User: What surface does this minibinder cover on its target, the tRNA(adenine(34)) deaminase from Micromonosporaceae?

Target sequence: MTPDELVGAALEAAEEGLAVGEQPIGAVVLLGDEFIGRAYTQERTSGRRLVHADLLAMMQADEALGWRRRPYPVRLAVSLEPCVMCLGAAMAMRVDECYFALESPSDGGAALAAAWRPSPDLPWFAPPKLFGGIRREESRSLFRRYCETAPESGARRWAQSLLTVSSPSTGP

Starting binder sequence: QRRPAPTVAYINLDDGDDEALTARVERHLRRGDVVILVPGPNSQEADEFRRRLSRIYNRAWELYRAAQ

Predicted complex (target, then binder):
Amino acid sequence: MTPDELVGAALEAAEEGLAVGEQPIGAVVLLGDEFIGRAYTQERTSGRRLVHADLLAMMQADEALGWRRRPYPVRLAVSLEPCVMCLGAAMAMRVDECYFALESPSDGGAALAAAWRPSPDLPWFAPPKLFGGIRREESRSLFRRYCETAPESGARRWAQSLLTVSSPSTGP
Amino acid sequence: QRRPAPTVAYINLDDGDDEALTARVERHLRRGDVVILVPGPNSQEADEFRRRLSRIYNRAWELYRAAQ
Repeated sequence: MTPDELVGAALEAAEEGLAVGEQPIGAVVLLGDEFIGRAYTQERTSGRRLVHADLLAMMQADEALGWRRRPYPVRLAVSLEPCVMCLGAAMAMRVDECYFALESPSDGGAALAAAWRPSPDLPWFAPPKLFGGIRREESRSLFRRYCETAPESGARRWAQSLLTVSSPSTGP
Repeated sequence: QRRPAPTVAYINLDDGDDEALTARVERHLRRGDVVILVPGPNSQEADEFRRRLSRIYNRAWELYRAAQ
């Protein structure tokens, strides 16, 4: 599967979350080309702060993999840049590759990942390689739809801030 | 050696052909950068743009891993 297809699957999950009133964040985890996790964020429907799409998808993947040998890369795709918490989960379960659509400057983990230097005593606790901007405008569009229907709240204000992130410009 | 400041590298798809951009993405990966490909003023989000982005990422990642 290509990065485009991986993020496409995450966007489908995000749309399902949007349909039930969640912020439109979806995630998938693959072992090679096999889906082993799929979720949308459930903070609203569960009343829980930690039930992020990427964390839920990674928990499913972690259960599916256990301690077994991994003959293929573990790939995470998310409709939004993983937050700092979910980046930490990706390190802990040793995700190899992460593909994402829309950047999230206020809470995103990309800068932490770029700065992370693994300890020689725990060299596997390292960020995945991150690749962003895949189908960015589709993710932005989902957040725009969320903002059009969501009640005034901190979540809506945060989603509003995403509508202008990494917009095309006239030059570098 | 001093490490460069951490960076999220934005690479404009208008800046070169697939081979040149693949090499740039690989170079950023070697530096430890997070890479984000973006359209330029003359690009549009379209099926070809999306496929091109995926090809560049896949190829750059393959080259990076082969060099490790």

Expert: It covers an exposed strand edge and the surfaces beside it. The binder's second strand pairs with the target's backbone at Gly132, while its second helix lies across the target's Phe131 and Ile134, reaching Pro3 and Asp4 on one side and Glu97 and Lys129 on the other. Binder Val8 and Val34 rest against a target helix at Ala110. All structures and binding effects here are computed predictions, not measurements.

User: Is the interaction likely to be reinforced by changing the binder with Thr7Met?

Expert: No, it is likely left as is. Binder Thr7 sits in a loop and only grazes the target's Ala114, and the longer methionine does no more. The starting binder remains the best design so far.

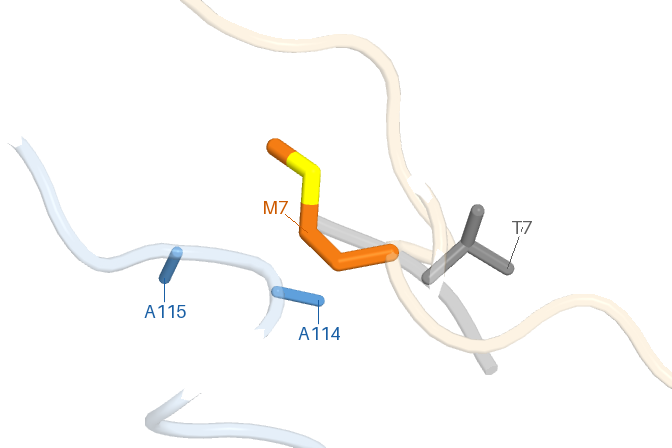
Thr7Met near target Ala114 and Ala115, with the old side chain in gray, the new one in orange and target residues in blue. Each close-up shows one of several predicted models, with close polar atoms joined by dashes; a bond that most other predictions lack is treated as absent in the text.

User: Does Leu29Val + Leu37Gln + Pro39Met + Glu45Arg impair binding?

Expert: Yes, predicted binding is severely impaired, and the variant is dropped. Beforehand, binder Leu29 rests on target Phe131, Leu37 has a backbone hydrogen bond with target Arg136, Pro39 brushes that arginine, and Glu45 lies near the like-charged target Glu137. The variant cannot be placed reliably on the target, and no single change can be blamed.

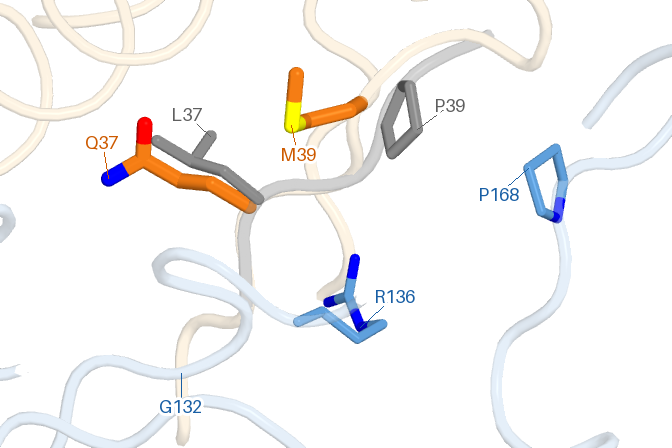
Leu37Gln and Pro39Met laid onto the earlier design's pose, with target Gly132, Arg136 and Pro168.

User: Summarise the binding consequence of Tyr57Lys.

Expert: Greatly reduced binding is predicted, so tyrosine stays. From the second helix, binder Tyr57 lies against the target's Phe131 and Ile134 and hydrogen bonds to the backbone of Gly132. With lysine, no dependable arrangement emerges. A flexible, charged chain probably cannot replace a ring that covers nonpolar surface while presenting a hydroxyl.

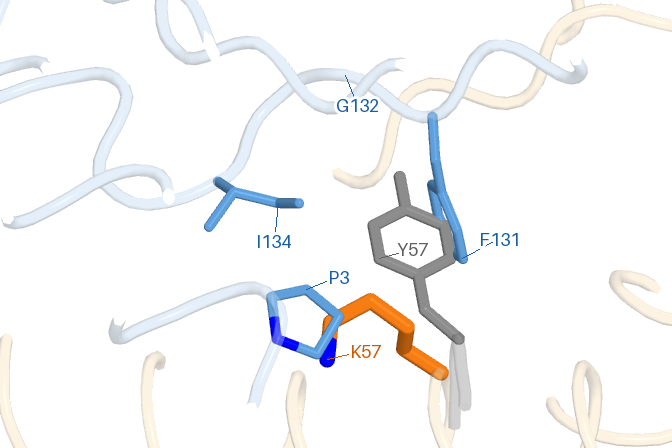
Tyr57Lys with target Pro3, Phe131, Gly132 and Ile134.

User: Claim: the Tyr10His variant and the best design so far bind about equally. True or false?

Expert: True, about equally in the predictions, and the change is not kept. Binder Tyr10, on the first strand, skims target Glu103 and Ser166, while histidine skims only Glu103. Elsewhere, binder Val8 gains contact with target Ala111 and binder Ser54 loses its hydrogen bond to target Asp4, with no evident net cost.

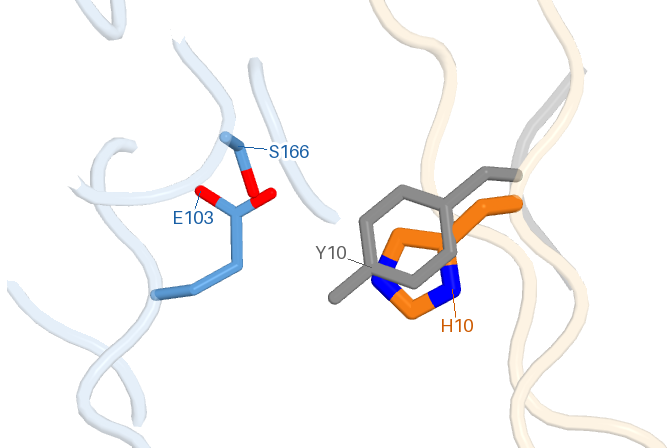
Tyr10His with target Glu103 and Ser166.

User: Real talk, is Asn58Glu bad news for binding?

Expert: No, good news: predicted binding rises, making this the best design so far. Binder Asn58, in the second helix, touches target Pro3, and glutamate reaches Thr2 as well. No salt bridge appears, so the benefit may come from a longer side chain covering more of the target's N-terminus.

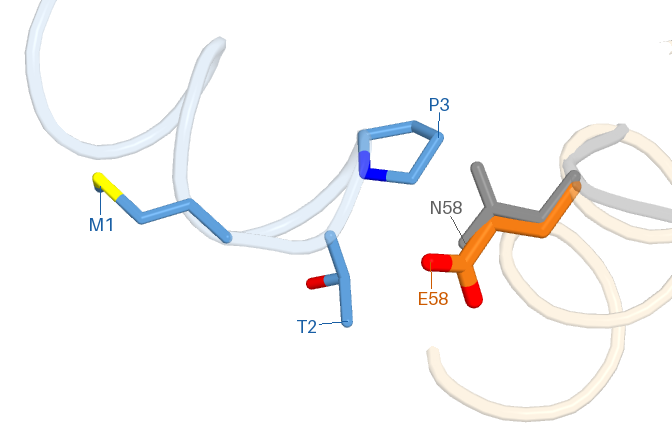
Asn58Glu with target Met1, Thr2 and Pro3.

User: What is the net effect when that design is altered with Leu53Phe?

Expert: A large net loss in predicted binding, so it is discarded. Binder Leu53, in the same helix, sits against target Ile134, and phenylalanine adds Gly133. Binder Val35 and Val38 also gain contacts, but Ile36 leaves target Glu103 and Ser54 loses its bond to target Asp4. The rigid ring may be too bulky here, shifting the binder off its fit.

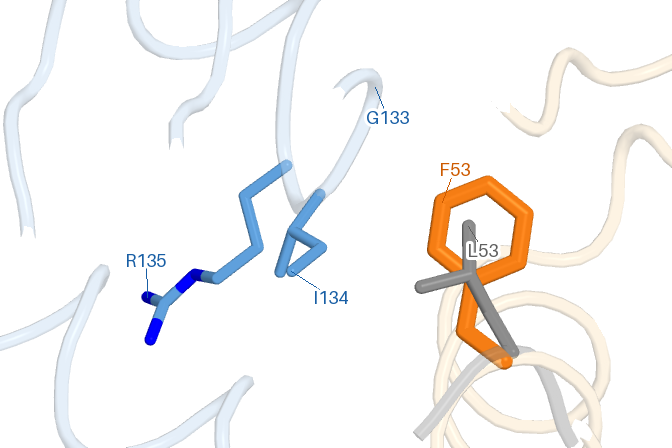
Leu53Phe with target Gly133, Ile134 and Arg135.

User: Is the interaction likely to be reinforced by Val38Gln?

Expert: No, it is likely unchanged, and valine stays. Binder Val38, on the second strand, leans on target Ser167, whereas glutamine only brushes Arg136 and Ser166. That serine contact seems to be worth little.

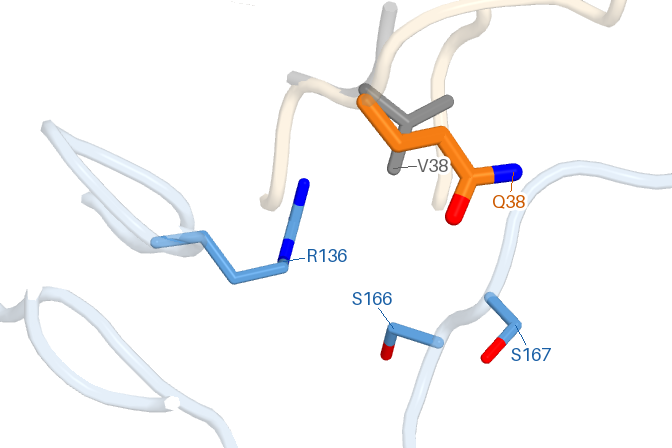
Val38Gln with target Arg136, Ser166 and Ser167.

User: Does Pro6Ile impair binding?

Expert: Yes, modelled binding is badly impaired, and the change is set aside. Binder Pro6, in the opening loop, nestles against target Ala114, while isoleucine finds no lasting contact. Proline restricts the backbone, so it may hold this loop against the target's helix in a way that nonpolar bulk alone cannot.

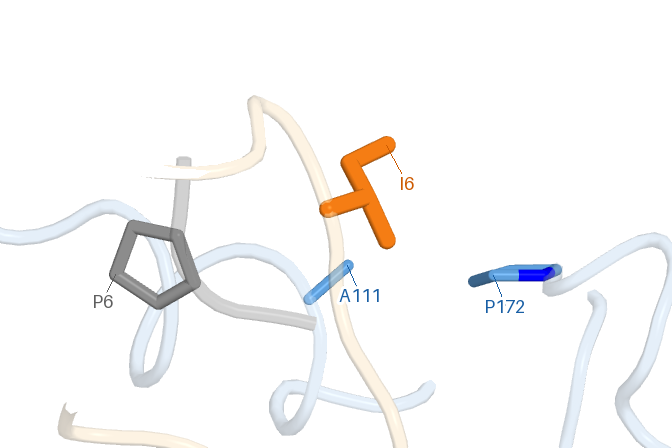
Pro6Ile with target Ala111 and Pro172, the old binder laid onto the new pose.

User: Summarise the binding consequence of Val8Ile.

Expert: Reduced binding is predicted, so valine is retained. Binder Val8, on the first strand, meets target Ala110, and isoleucine also reaches Ala111. Binder Pro39 picks up target Pro168, while binder Glu45 approaches the negative target Glu137. Crowding or charge repulsion might outweigh the added packing, but the contacts do not settle it.

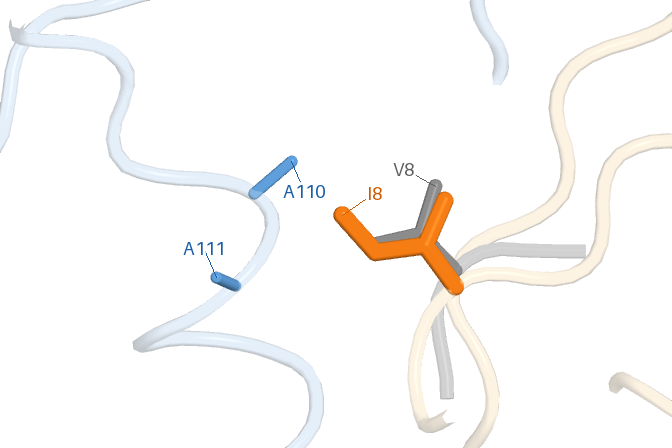
Val8Ile with target Ala110 and Ala111.

User: Claim: Ser54Ala and the best design so far bind about equally. True or false?

Expert: False; the variant is predicted to bind worse and is not kept. Binder Ser54, in the second helix, hydrogen bonds to the backbone of target Asp4. Alanine has no hydroxyl and hardly reaches that residue. Exposed backbone at the start of a helix welcomes a polar partner, which may explain the preference.

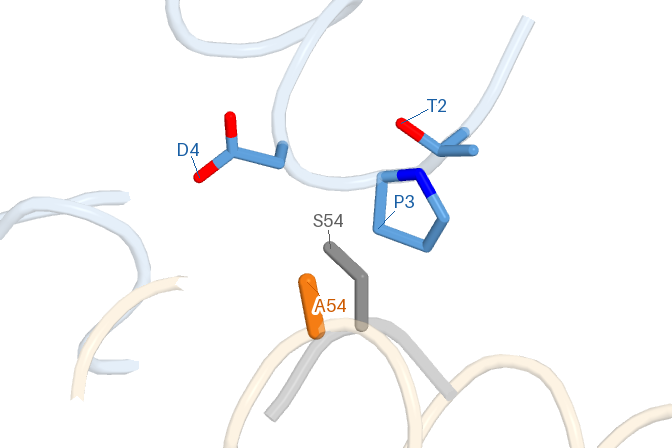
Ser54Ala with target Thr2, Pro3 and Asp4.

User: Real talk, is Tyr10Phe + Val35Gln + Ile36Ala + Arg50Met bad news?

Expert: Yes, predicted binding suffers heavily, and the variant, with no trustworthy placement, is dropped. Beforehand, binder Tyr10 grazes target Glu103, Val35 pairs with the backbone of target Leu130 and Gly132, and Ile36 covers target Phe100, Glu103 and Gly132. Binder Arg50 forms salt bridges with target Asp4 and Glu138. Alanine offers less packing and methionine no charge, but the individual costs cannot be separated.

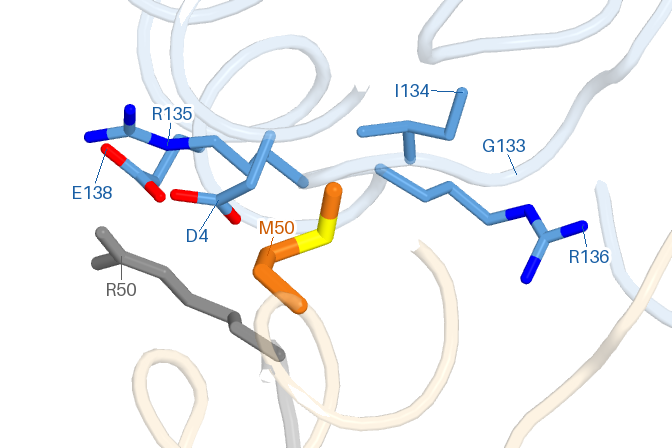
Arg50Met laid onto the earlier design's pose, with target Asp4, Gly133, Ile134, Arg135, Arg136 and Glu138.

User: What is the net effect of Leu53Gln?

Expert: A net gain in predicted binding, and it joins Asn58Glu in the best design so far. Glutamine keeps leucine's contact with target Ile134 and adds a hydrogen bond to the backbone of Gly133. Binder Tyr10, Leu29 and Val34 also settle against target Glu103, Lys129 and Phe100, respectively. Given the phenylalanine result, this spot seems to suit a flexible chain with a polar tip.

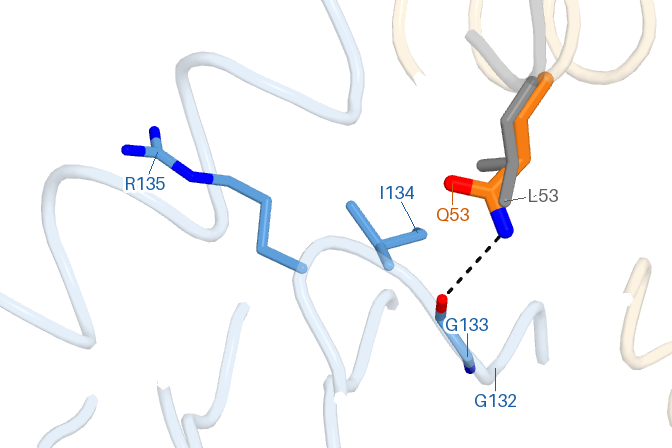
Leu53Gln with target Gly132, Gly133, Ile134 and Arg135.

User: Is the interaction likely to be reinforced by Leu37Ile?

Expert: No, it likely stays as it is, and so does leucine. Either side chain at this binder strand position makes only glancing contact with target Gly132 and Gly133, so moving the branch point probably matters little.

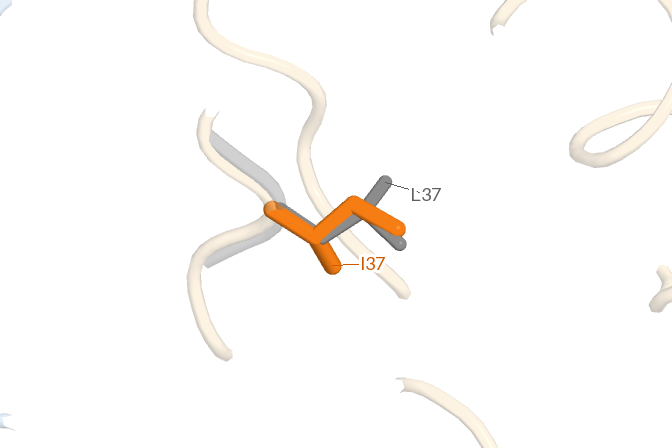
Leu37Ile, with no target residue close enough to be drawn.

User: Does Leu13Met + Val38Leu + Trp61Leu + Leu63Arg impair binding?

Expert: No, it improves predicted binding, and all four changes enter the best design so far. Binder positions 13 and 63 have no persistent target contact before or after. Leu38 rests on target Arg136, which valine only brushes. In the second helix, Leu61 keeps tryptophan's packing with target Glu97 and Phe131, but gives up the hydrogen bond to Glu97 and the contact with Lys129. Binder Leu29 also leaves that lysine, while binder Arg65 gains a salt bridge with target Glu97. The smaller leucine may let that arginine in, though no change can be credited alone.

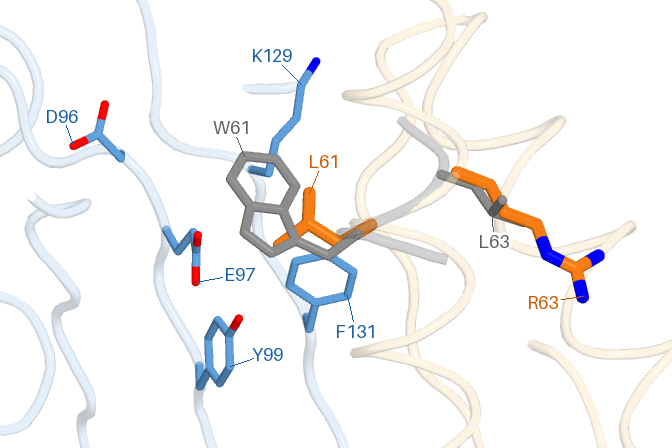
Trp61Leu and Leu63Arg with target Asp96, Glu97, Tyr99, Lys129 and Phe131.

User: Summarise the binding consequence of Asn12Asp.

Expert: Essentially unaltered binding is predicted, and the change is not adopted. Neither residue at this position on the binder's first strand stays in touch with the target, so the added charge has no obvious partner there.

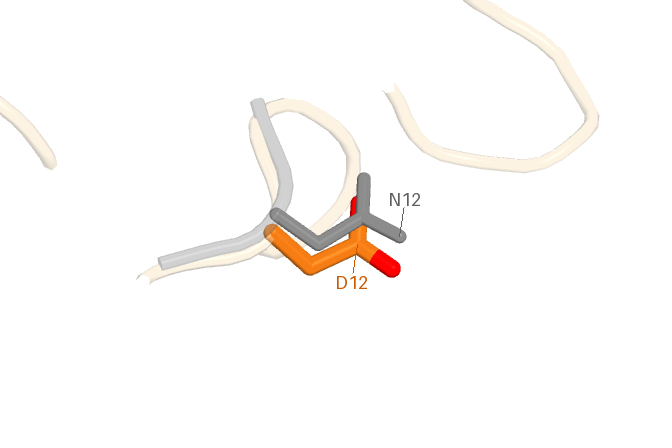
Asn12Asp, with no target residue near enough to be drawn.

User: Claim: Ser54Lys and the best design so far bind about equally. True or false?

Expert: False; the variant is predicted to bind far worse, so serine stays. Binder Ser54 fits against target Pro3 while bonding to the backbone of Asp4, and with lysine no credible complex is found. Although Asp4 offers an opposite charge, the space probably cannot take such a long side chain.

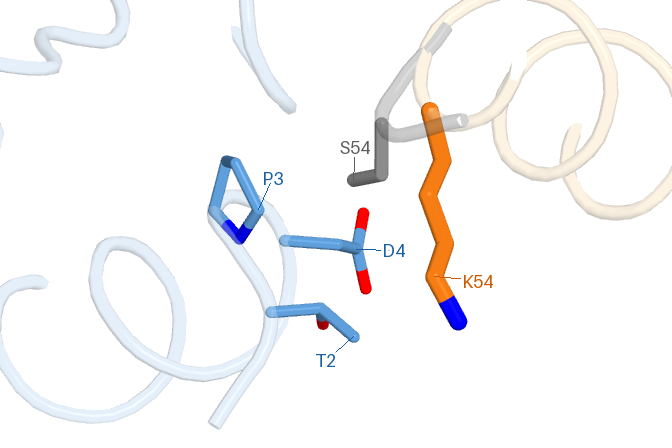
Ser54Lys with target Thr2, Pro3 and Asp4.

User: Real talk, is Leu29Ile bad news?

Expert: No, the prediction is neutral news, and leucine remains. From the binder's first helix, both residues lie on target Phe131. Isoleucine adds target Lys129, while binder Tyr10 loses its packing on target Glu103. Either nonpolar shape seems adequate.

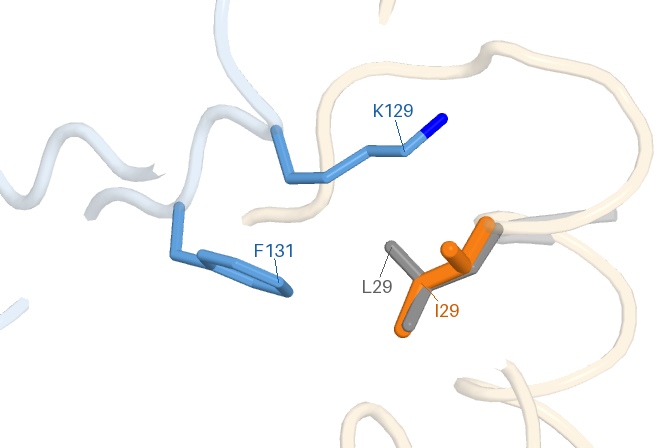
Leu29Ile with target Lys129 and Phe131.

User: What is the net effect of Ser54Ala, now applied to the current best design?

Expert: A net loss in predicted binding again, so it is not kept. Serine's packing on target Pro3 and its bond to Asp4 give way to faint contact with Thr2, Pro3 and Asp4. Binder Tyr10 also loses a hydrogen bond to target Glu103. The repeat suggests that smallness alone is not enough at position 54.

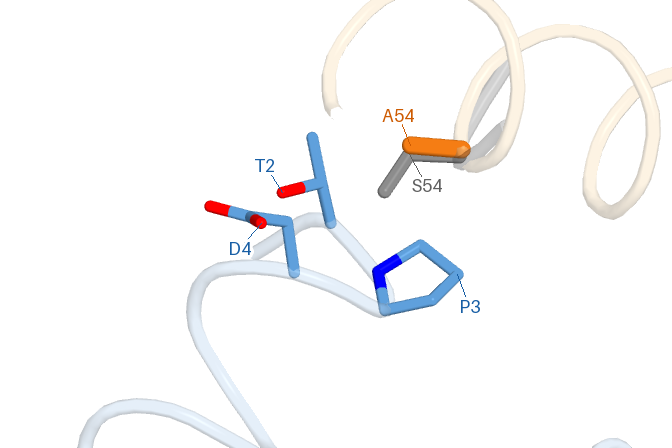
Ser54Ala beside target Thr2, Pro3 and Asp4.

User: Which design comes out best overall?

Expert: The one carrying Leu13Met + Val38Leu + Leu53Gln + Asn58Glu + Trp61Leu + Leu63Arg. It is predicted to bind far better than the starting binder, and its interface is modelled with confidence.

Final binder sequence: QRRPAPTVAYINMDDGDDEALTARVERHLRRGDVVILLPGPNSQEADEFRRRQSRIYERALERYRAAQ

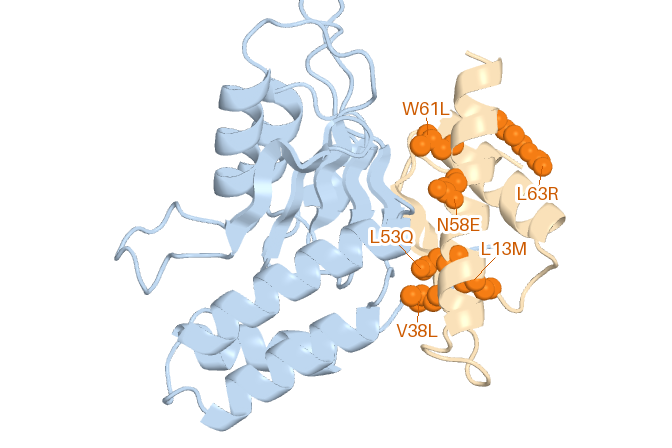
The whole final complex, with the target in pale blue, the binder in pale orange and side chains that differ from the start as orange spheres.

User: What does this target want from a binder?

Expert: The predictions favor a strand paired with the target's edge and a closely fitted helix alongside. Binder Val35 supplies backbone bonds to target Leu130 and Gly132, with nonpolar Val34 and Ile36 covering target Phe100. Compact Pro6 and Val8 suit the target's Ala114 and Ala110, and leucine or isoleucine at position 29 suits its Phe131.

Along the binder's helix, they favor side chains that both pack and hydrogen bond to target backbone: flexible Gln53 to Gly133, small Ser54 to Asp4 and aromatic Tyr57 to Gly132. Glu58 extends coverage to target Thr2. Binder Arg50 meets the target's acidic Asp4 and Glu138, and Arg65 its Glu97, though neither arginine is tested alone. Leu38 and Leu61 are supported only as part of a group.

The single changes tried at binder positions 7, 10, 12, 37 and 38 make little predicted difference. The predictions argue against phenylalanine at 53, alanine or lysine at 54, lysine at 57, and isoleucine at 6 or 8. They favor a close fit with well-placed polar groups over bulk that merely touches more of the target.